# Filling a greasy groove with a charged rim: a minibinder worked through mutation by mutation

The target is an unannotated protein from a freshwater metagenome, and the site poses a two-part problem. Its middle is greasy and uneven: target residues L97, A98 and I101 line one helix, while P114, A115, F118, Y121 and L124 offer a mix of flat and aromatic surfaces. Around that sit charges of both signs, with R33 and R138 against E102 and E128. A binder has to cover the greasy middle and also answer the charges at the edge.

The structures and the binding effects described here were all computed by a model; nothing was measured in the lab.

Target sequence: MDEKTGAVIIGDAVLGDSVLHADGAPAFPPTYRFVEAYRASIRLLKGMNPTEVLTSHYPRYKGQDGIDFLDTSLAYTDLAERVALETITQAGGPITLAEIIEKCHDRLGPWENPAYTFLSYPLLGHLEVLEGYKKIKRGKNAQAIPTWSLA

Starting minibinder: SSYEALREAIKKVPSLPGMLAVLFAVGKLPKDEAERFVDALVEGIRRFKKHYGNAKVGERAKEDAQYMILAFIGGLKNLSPESRARLEAAAAEN

Predicted complex (target, then binder):
Amino acid sequence: MDEKTGAVIIGDAVLGDSVLHADGAPAFPPTYRFVEAYRASIRLLKGMNPTEVLTSHYPRYKGQDGIDFLDTSLAYTDLAERVALETITQAGGPITLAEIIEKCHDRLGPWENPAYTFLSYPLLGHLEVLEGYKKIKRGKNAQAIPTWSLA
Amino acid sequence: SSYEALREAIKKVPSLPGMLAVLFAVGKLPKDEAERFVDALVEGIRRFKKHYGNAKVGERAKEDAQYMILAFIGGLKNLSPESRARLEAAAAEN
């Protein structure tokens, strides 16, 4: 954090609800992988009370807009985790990560095939969290492809 | 040709981000062009997994690579089900 201005340089550490093209249009999902560390980093940055948030891929955020970006980023992790669990619940049996993505990408962002396959990053992270809480369990199908189902 | 150069590059991709980028790029191609890379992708996935198996990476990193490669293969809607199954088999091998 630059103490003279209260600005925080985050680069790619916080990813909002989409990684953006240079023109600001959605490019692909936010590609955080380790959910608890990602949430912790955002909360730490927010606790610094930054006056600006400087990013690699997003507008330069000033004042409340910076705090709103951090809040949006946290809220997205809650959405992704809820949608992952709902998708597995609705499947009624073991499904693969690719199947989870196909069933839920419309609820998580505006990306089209193949860009939404980058949901593999955050969703794998959320599957680990859900498995840690014993909400879901890991298995394999007949083709030895990993699956998830309700615990 | 640029086609043959790309096929050779696909066979030799040494990193997970590179492998995912190649799968993504093939998914953007017209179906007939994408299908021409399936053999190279199978070989590239197998070679990548062997490279990871020899590297000093943790078992979690190897699992992540497998899971992410499988997810990207599932997104290759421009390939026939048979071609996707060949890629999935290569990714799921021990």
């Amino acid at each position: 954090m630059d103490e003279k201005t209260g600005a925080v340089i985050i680069g790619d550490a916080v990813l909002g609800d989409s990684v953006l093209h240079a023109d600001g249009a959605p490019a692909f999902p936010p590609t955080y992988r380790f959910v608890e560390a990602y949430r912790a980093s955002i909360r730490l940055l927010k606790g610094m009370n930054p006056t600006e948030v400087l990013t690699s891929h997003y507008p330069r955020y000033k004042g409340q807009d910076g705090i709103d970006f951090l809040d949006t980023s946290l809220a997205y992790t809650d959405l992704a985790e809820r949608v992952a669990l709902e998708t597995i619940t609705q499947a009624g049996g073991p499904i693969t990560l690719a199947e989870i993505i196909e069933k839920c990408h419309d609820r998580l962002g505006p990306w089209e095939n193949p860009a939404y396959t980058f949901l593999s990053y955050p969703l794998l992270g959320h599957l680990e969290v859900l498995e840690g809480y014993k909400k879901i369990k890991r298995g394999k199908n007949a083709q030895a492809i990993p699956t998830w189902s309700l615990a | 040709s640029s086609y043959e150069a790309l096929r050779e590059a696909i066979k030799k991709v040494p990193s997970l981000p590179g492998m995912l980028a190649v799968l993504f790029a093939v998914g953007k191609l017209p179906k007939d062009e994408a299908e021409r890379f399936v053999d190279a992708l199978v070989e590239g996935i197998r070679r990548f997994k062997k490279h990871y198996g020899n590297a000093k990476v943790g078992e979690r990193a190897k699992e992540d690579a497998q899971y992410m490669i499988l997810a990207f293969i599932g997104g290759l809607k421009n390939l026939s089900p048979e071609s996707r199954a060949r890629l999935e088999a290569a990714a799921a091998e021990n």

The starting binder laid helix 4 across the site, with helices 2 and 5 on either side. Each trial below was compared with the template, meaning the best design so far.

## 1. F72Y

This mutation changed an aromatic residue in the middle of binder helix 4. The model said F72Y weakened the interface with the target. F72 had packed on target T117 and F118; Y72 kept only F118. The added hydroxyl probably suited this greasy spot poorly, and new contacts from neighboring Y67 and M68 did not make up for it. The template stayed as it was.

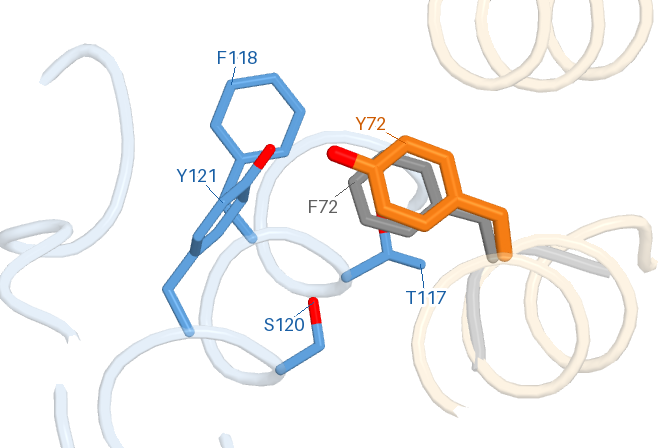
Close-up of F72Y, with the old side chain in gray, the new one in orange and target residues T117, F118, S120 and Y121 in blue. The close-ups each come from a single predicted structure, whose polar contacts are dashed; the text goes by what most predictions agree on, which may be fewer bonds.

## 2. A71V and K77A

One mutation enlarged a small helix 4 residue, and the other removed a charge from the loop after it. The double variant was predicted to bind less strongly than the template. A71 had touched only target L97, whereas V71 also reached A98, I101 and T117. K77 had formed a salt bridge with target E102, which A77 could not. Losing that charge pair may have hurt, but the two mutations were not separated. The template was kept.

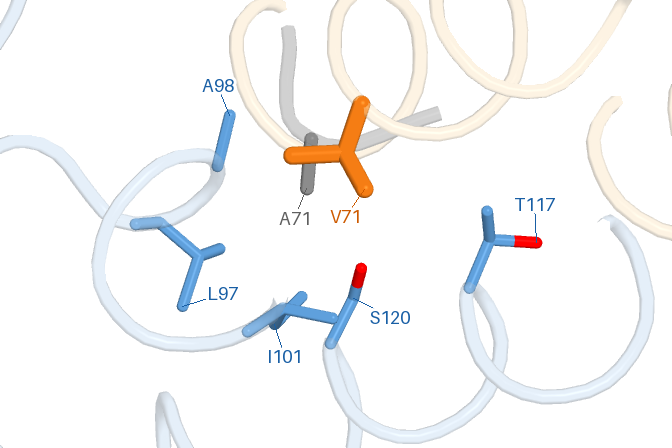
Close-up of A71V beside target residues L97, A98, I101, T117 and S120.

## 3. F24S and A71I

Here a helix 2 aromatic became a small polar residue, while A71 became a large branched one. Carrying F24S and A71I, the complex with the target appeared less stable than the template in the model. F24 had packed on target P114, A115 and F118, and S24 held only F118. I71 gained contacts with A98, I101 and T117. The shrunken greasy surface at position 24 is a likely cost, though the pair leaves the blame shared. The template did not change.

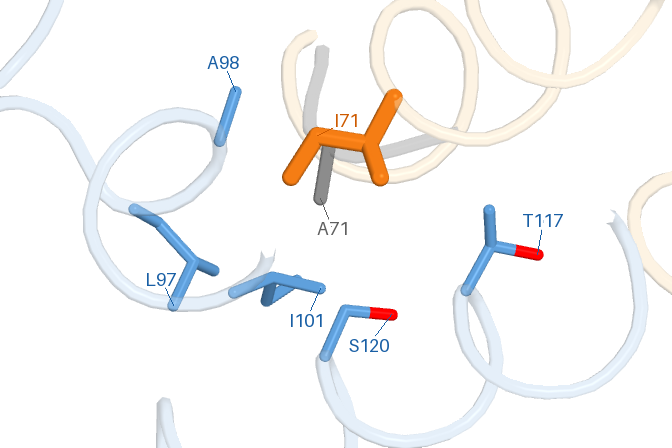
Close-up of A71I beside target residues L97, A98, I101, T117 and S120.

## 4. M68I

This mutation swapped a flexible greasy side chain on helix 4 for a branched one. The M68I variant's affinity probably rose above the template's. M68 had packed on target Y121 and L124; I68 kept both and added S120. Binder Y67 also picked up target W148, while K77 lost its salt bridge with E102. The stiffer isoleucine may simply have suited the surface better. M68I was carried forward into the template.

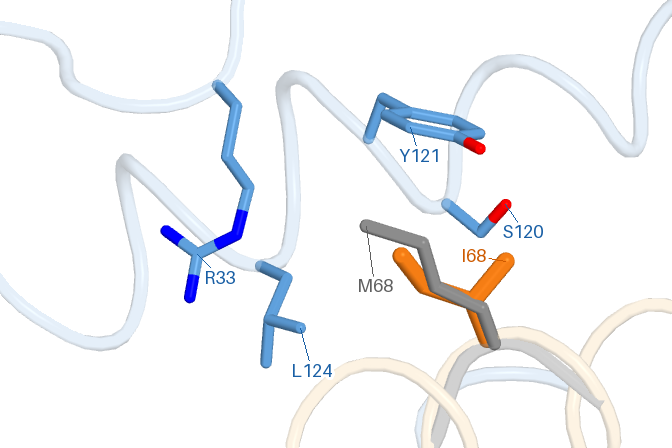
Close-up of M68I beside target residues R33, S120, Y121 and L124.

## 5. L20M and R60L

These mutations altered a greasy helix 2 residue and a charged one near the start of helix 4. The model said L20M and R60L together left the interface about as strong as before. M20 added target F118 to the Y121 contact that L20 already had. R60 had only grazed target F34, while L60 packed on R33, F34 and Y121. Against those gains, binder E63 lost its salt bridge with target R138, which may have evened things out. The template stayed put.

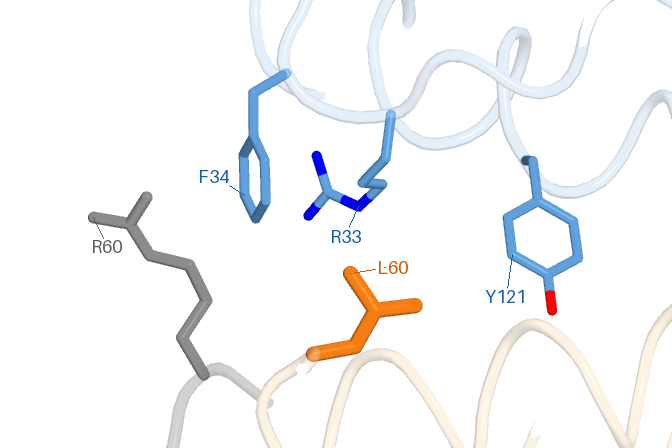
Close-up of R60L, with the old binder laid onto the new pose, beside target residues R33, F34 and Y121.

## 6. L20I and E88Q

Position 20 changed again, this time with a helix 5 mutation that removed a negative charge. The L20I and E88Q variant was predicted to bind about as strongly as the template. L20 had packed on target Y121, and I20 packed on F118 instead. Both E88 and Q88 packed on target I145. One greasy contact was traded for another, which fits the flat result. The template was unchanged.

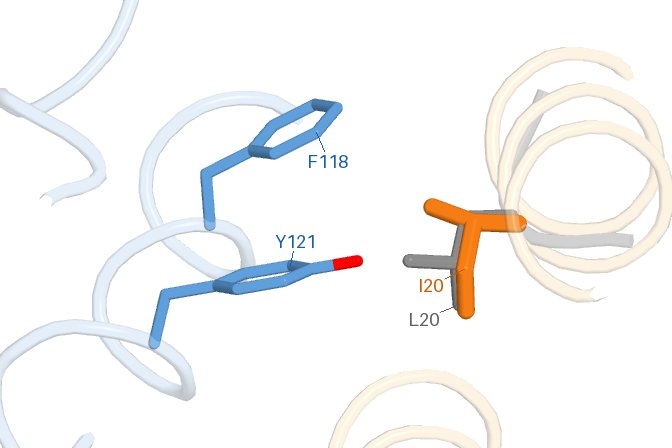
Close-up of L20I beside target residues F118 and Y121.

## 7. A71M

This mutation put a long, flexible side chain where the template had alanine, facing target L97. Carrying A71M, the complex with the target appeared far less stable than the template in the model. The model could not settle on a reliable placement for M71, so its contacts cannot be read. Too much bulk for the space is a fair inference, and it agrees with the weaker predictions for the two variants carrying V71 and I71. The template kept A71.

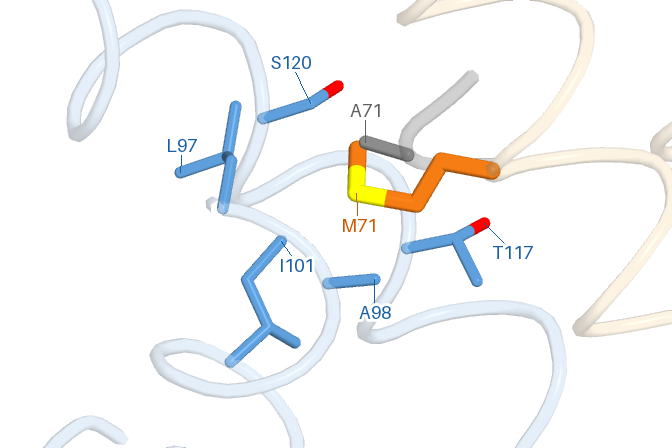
Close-up of A71M beside target residues L97, A98, I101, T117 and S120.

## 8. Y67E and E88R

This pair replaced a helix 4 aromatic with an acid and reversed a charge on helix 5. The variant's affinity probably sank far below the template's. Y67 had packed on target L124, R138, P146 and W148, with a hydrogen bond to R138. E67 kept L124 and P146 and formed a salt bridge with R138, but binder E63 lost its own salt bridge there. Two acids crowding one arginine may have been part of the cost. R88 made only marginal contact with target I145, and the two mutations' shares are unknown. The template was retained.

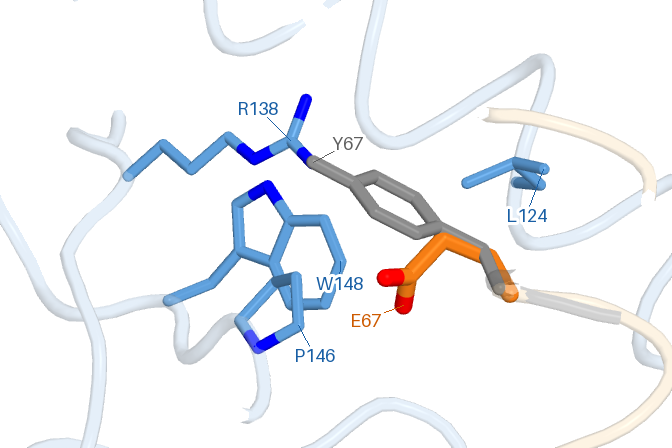
Close-up of Y67E beside target residues L124, R138, P146 and W148.

## 9. F72L and A92S

F72 lost its ring here, and a small residue on helix 5 became polar. The model said F72L and A92S weakened the interface with the target. F72 had packed on target T117 and F118; L72 held only T117. Position 92 stayed at the fringe, near Q143 and A144, with either residue. The missing aromatic contact with F118 is the likelier problem, though the pair does not prove it. The template carried on.

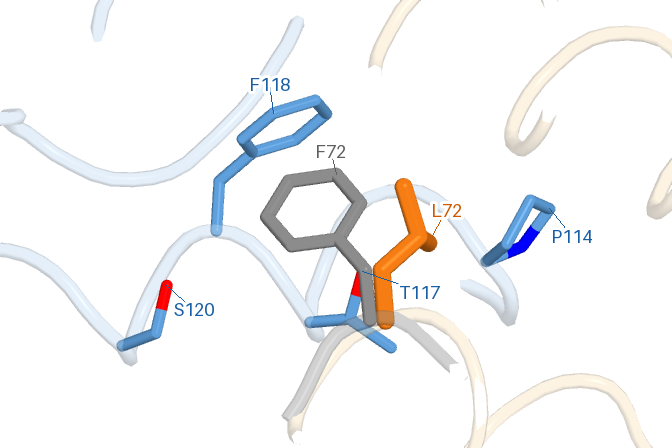
Close-up of F72L beside target residues P114, T117, F118 and S120.

## 10. K28H

This single mutation sat on helix 2, at the edge of the site. The K28H variant was predicted to bind less strongly than the template. Both K28 and H28 packed on target P114, and no other contact changed. The contacts therefore do not explain the drop. The template kept its lysine.

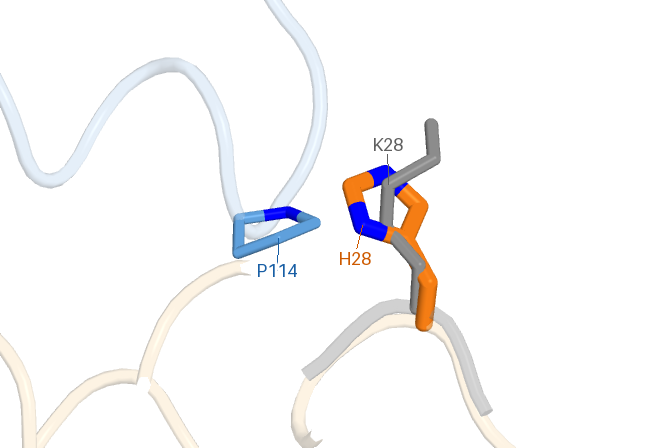
Close-up of K28H beside target residue P114.

## 11. R47N

This mutation removed a positive charge from helix 3. Carrying R47N, the complex with the target appeared about as stable as the template in the model. Neither R47 nor N47 had a steady contact with the target, so a flat result is what one would expect. The template was left alone.

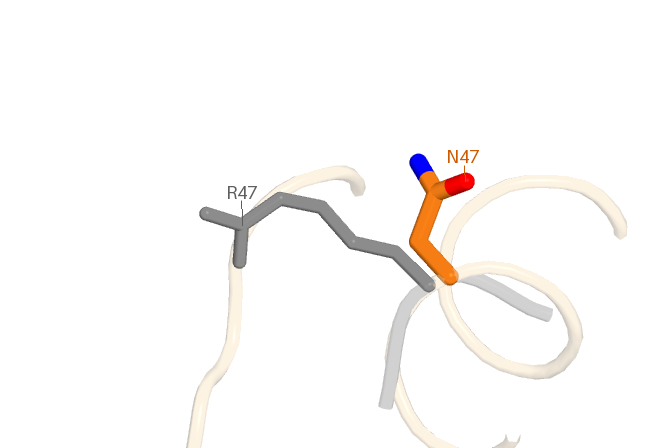
Close-up of R47N, with no target residue close enough to be drawn.

## 12. E63R and Y67D

Two helix 4 positions facing target R138 changed together. The E63R and Y67D variant's affinity probably rose above the template's. E63 had formed a salt bridge with R138; R63 packed on that residue despite the like charge. Y67 had packed on L124, R138, P146 and W148 and hydrogen-bonded to R138. D67 kept only L124 and took over the salt bridge with R138. The new acid may have offset the arginine placed nearby, but neither mutation can be credited alone. Both went into the template.

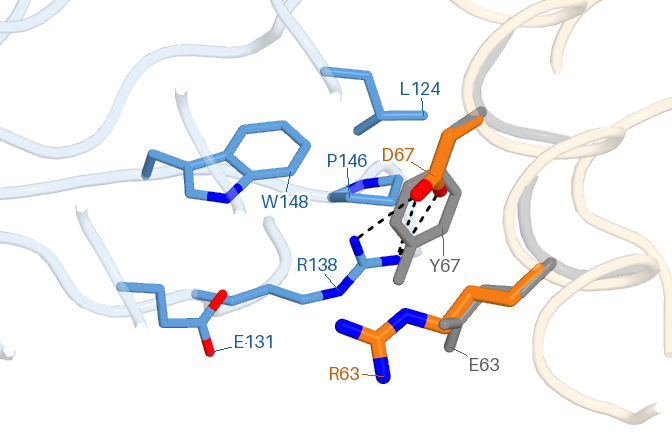
Close-up of Y67D and E63R beside target residues L124, E131, R138, P146 and W148.

## 13. D67M and F72L

The new aspartate became a long greasy residue, and F72L returned with a different partner. The model said D67M and F72L weakened the interface with the target. D67 had packed on L124 and paired with R138; M67 packed on L124, P146 and W148 but had no charge to offer R138. L72 again kept T117 and lost F118. The lost charge pair and the lost aromatic contact are both plausible causes, and they cannot be separated here. The template held.

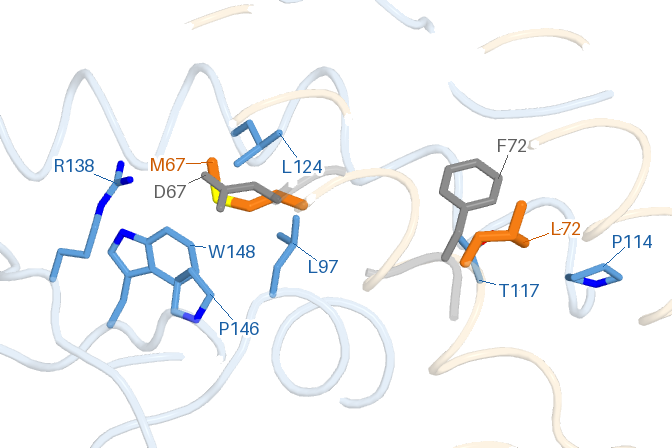
Close-up of D67M and F72L beside target residues L97, P114, T117, L124, R138, P146 and W148.

## 14. G75N and A92V

One mutation gave a side chain to a glycine near the end of helix 4; the other enlarged a small helix 5 residue. The G75N and A92V variant was predicted to bind more strongly than the template. The backbone of G75 had hydrogen-bonded to target N113. N75 kept that bond, and its side chain added one to the backbone of target A98. A92 had barely reached Q143 and A144, while V92 packed on A144 and I145. Extra polar and greasy contacts both fit the gain, in unknown shares. Both mutations joined the template.

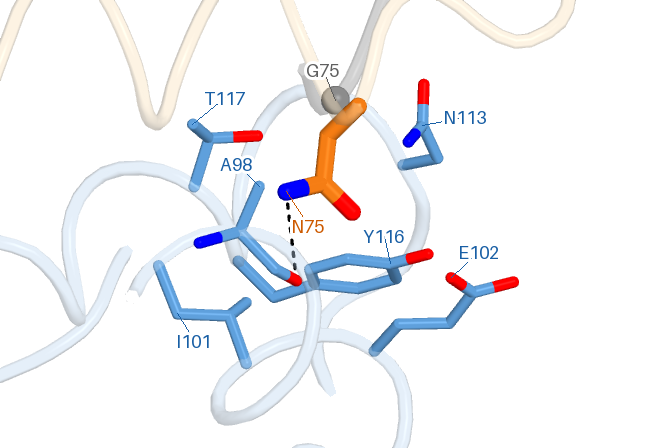
Close-up of G75N beside target residues A98, I101, E102, N113, Y116 and T117.

## 15. K11R and R60Q

This pair swapped one basic residue for another on helix 1 and removed the charge at position 60. Carrying K11R and R60Q, the complex with the target appeared about as stable as the template in the model. Position 11 had no steady target contact before or after. R60 had packed on target F34 and paired with E128, whereas Q60 only skimmed R33 and E128. That salt bridge was perhaps worth little here. The template remained unchanged.

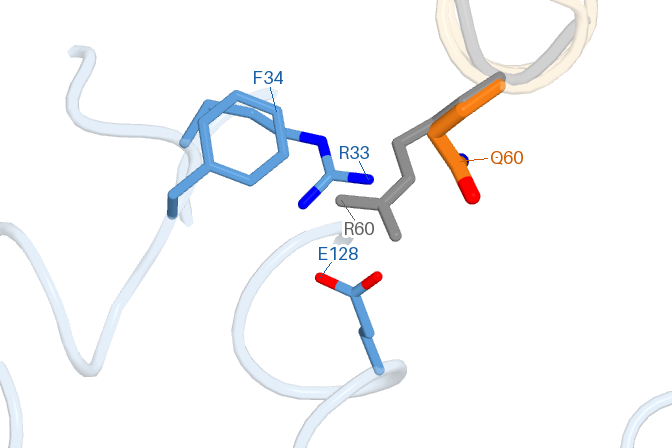
Close-up of R60Q beside target residues R33, F34 and E128.

## The final design

The best design overall was the template left by trial 14, which carried M68I, E63R, Y67D, G75N and A92V. It was predicted to bind far more strongly than the starting binder, with a confidently modelled interface.

Final sequence: SSYEALREAIKKVPSLPGMLAVLFAVGKLPKDEAERFVDALVEGIRRFKKHYGNAKVGERAKRDAQDIILAFIGNLKNLSPESRARLEAAAVEN

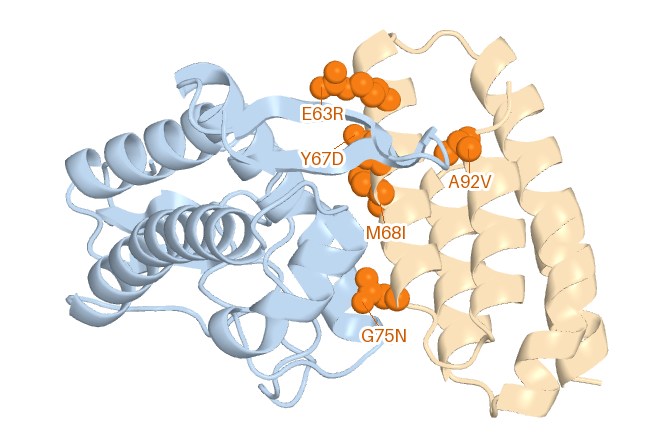
The whole final complex, with the target in pale blue, the binder in pale orange and the side chains that differ from the start as orange spheres.

## What this target wants from a binder

Helix 4 carries most of the interface. At position 72 the predictions favor phenylalanine against target T117 and F118: tyrosine alone was predicted to be worse, and leucine was predicted to be worse in both of its pairings. Position 71 seems to want to stay small beside L97. Methionine alone was strongly disfavored, and valine and isoleucine also sat in variants predicted to be weaker, even though they made more contacts. At position 68, isoleucine is the clearest single gain, packed on S120, Y121 and L124.

Near target R138, the predictions favor aspartate at position 67 with arginine at 63, taken as a pair. Glutamate at 67 was predicted to do very badly alongside E63 and E88R, so an acid there is not a safe choice by itself. Asparagine at 75 and valine at 92 are also favored together, with their separate worth untested.

On helix 2, the predictions favor keeping K28, for reasons the contacts do not show, and probably a large aromatic at 24. Position 20 seems to accept several greasy residues, and position 60 seems tolerant too, though both were tested only in pairs. The things to avoid are bulk at 71, any loss of the aromatic ring or added polarity at 72, and charge changes around R138 made without regard to their neighbors.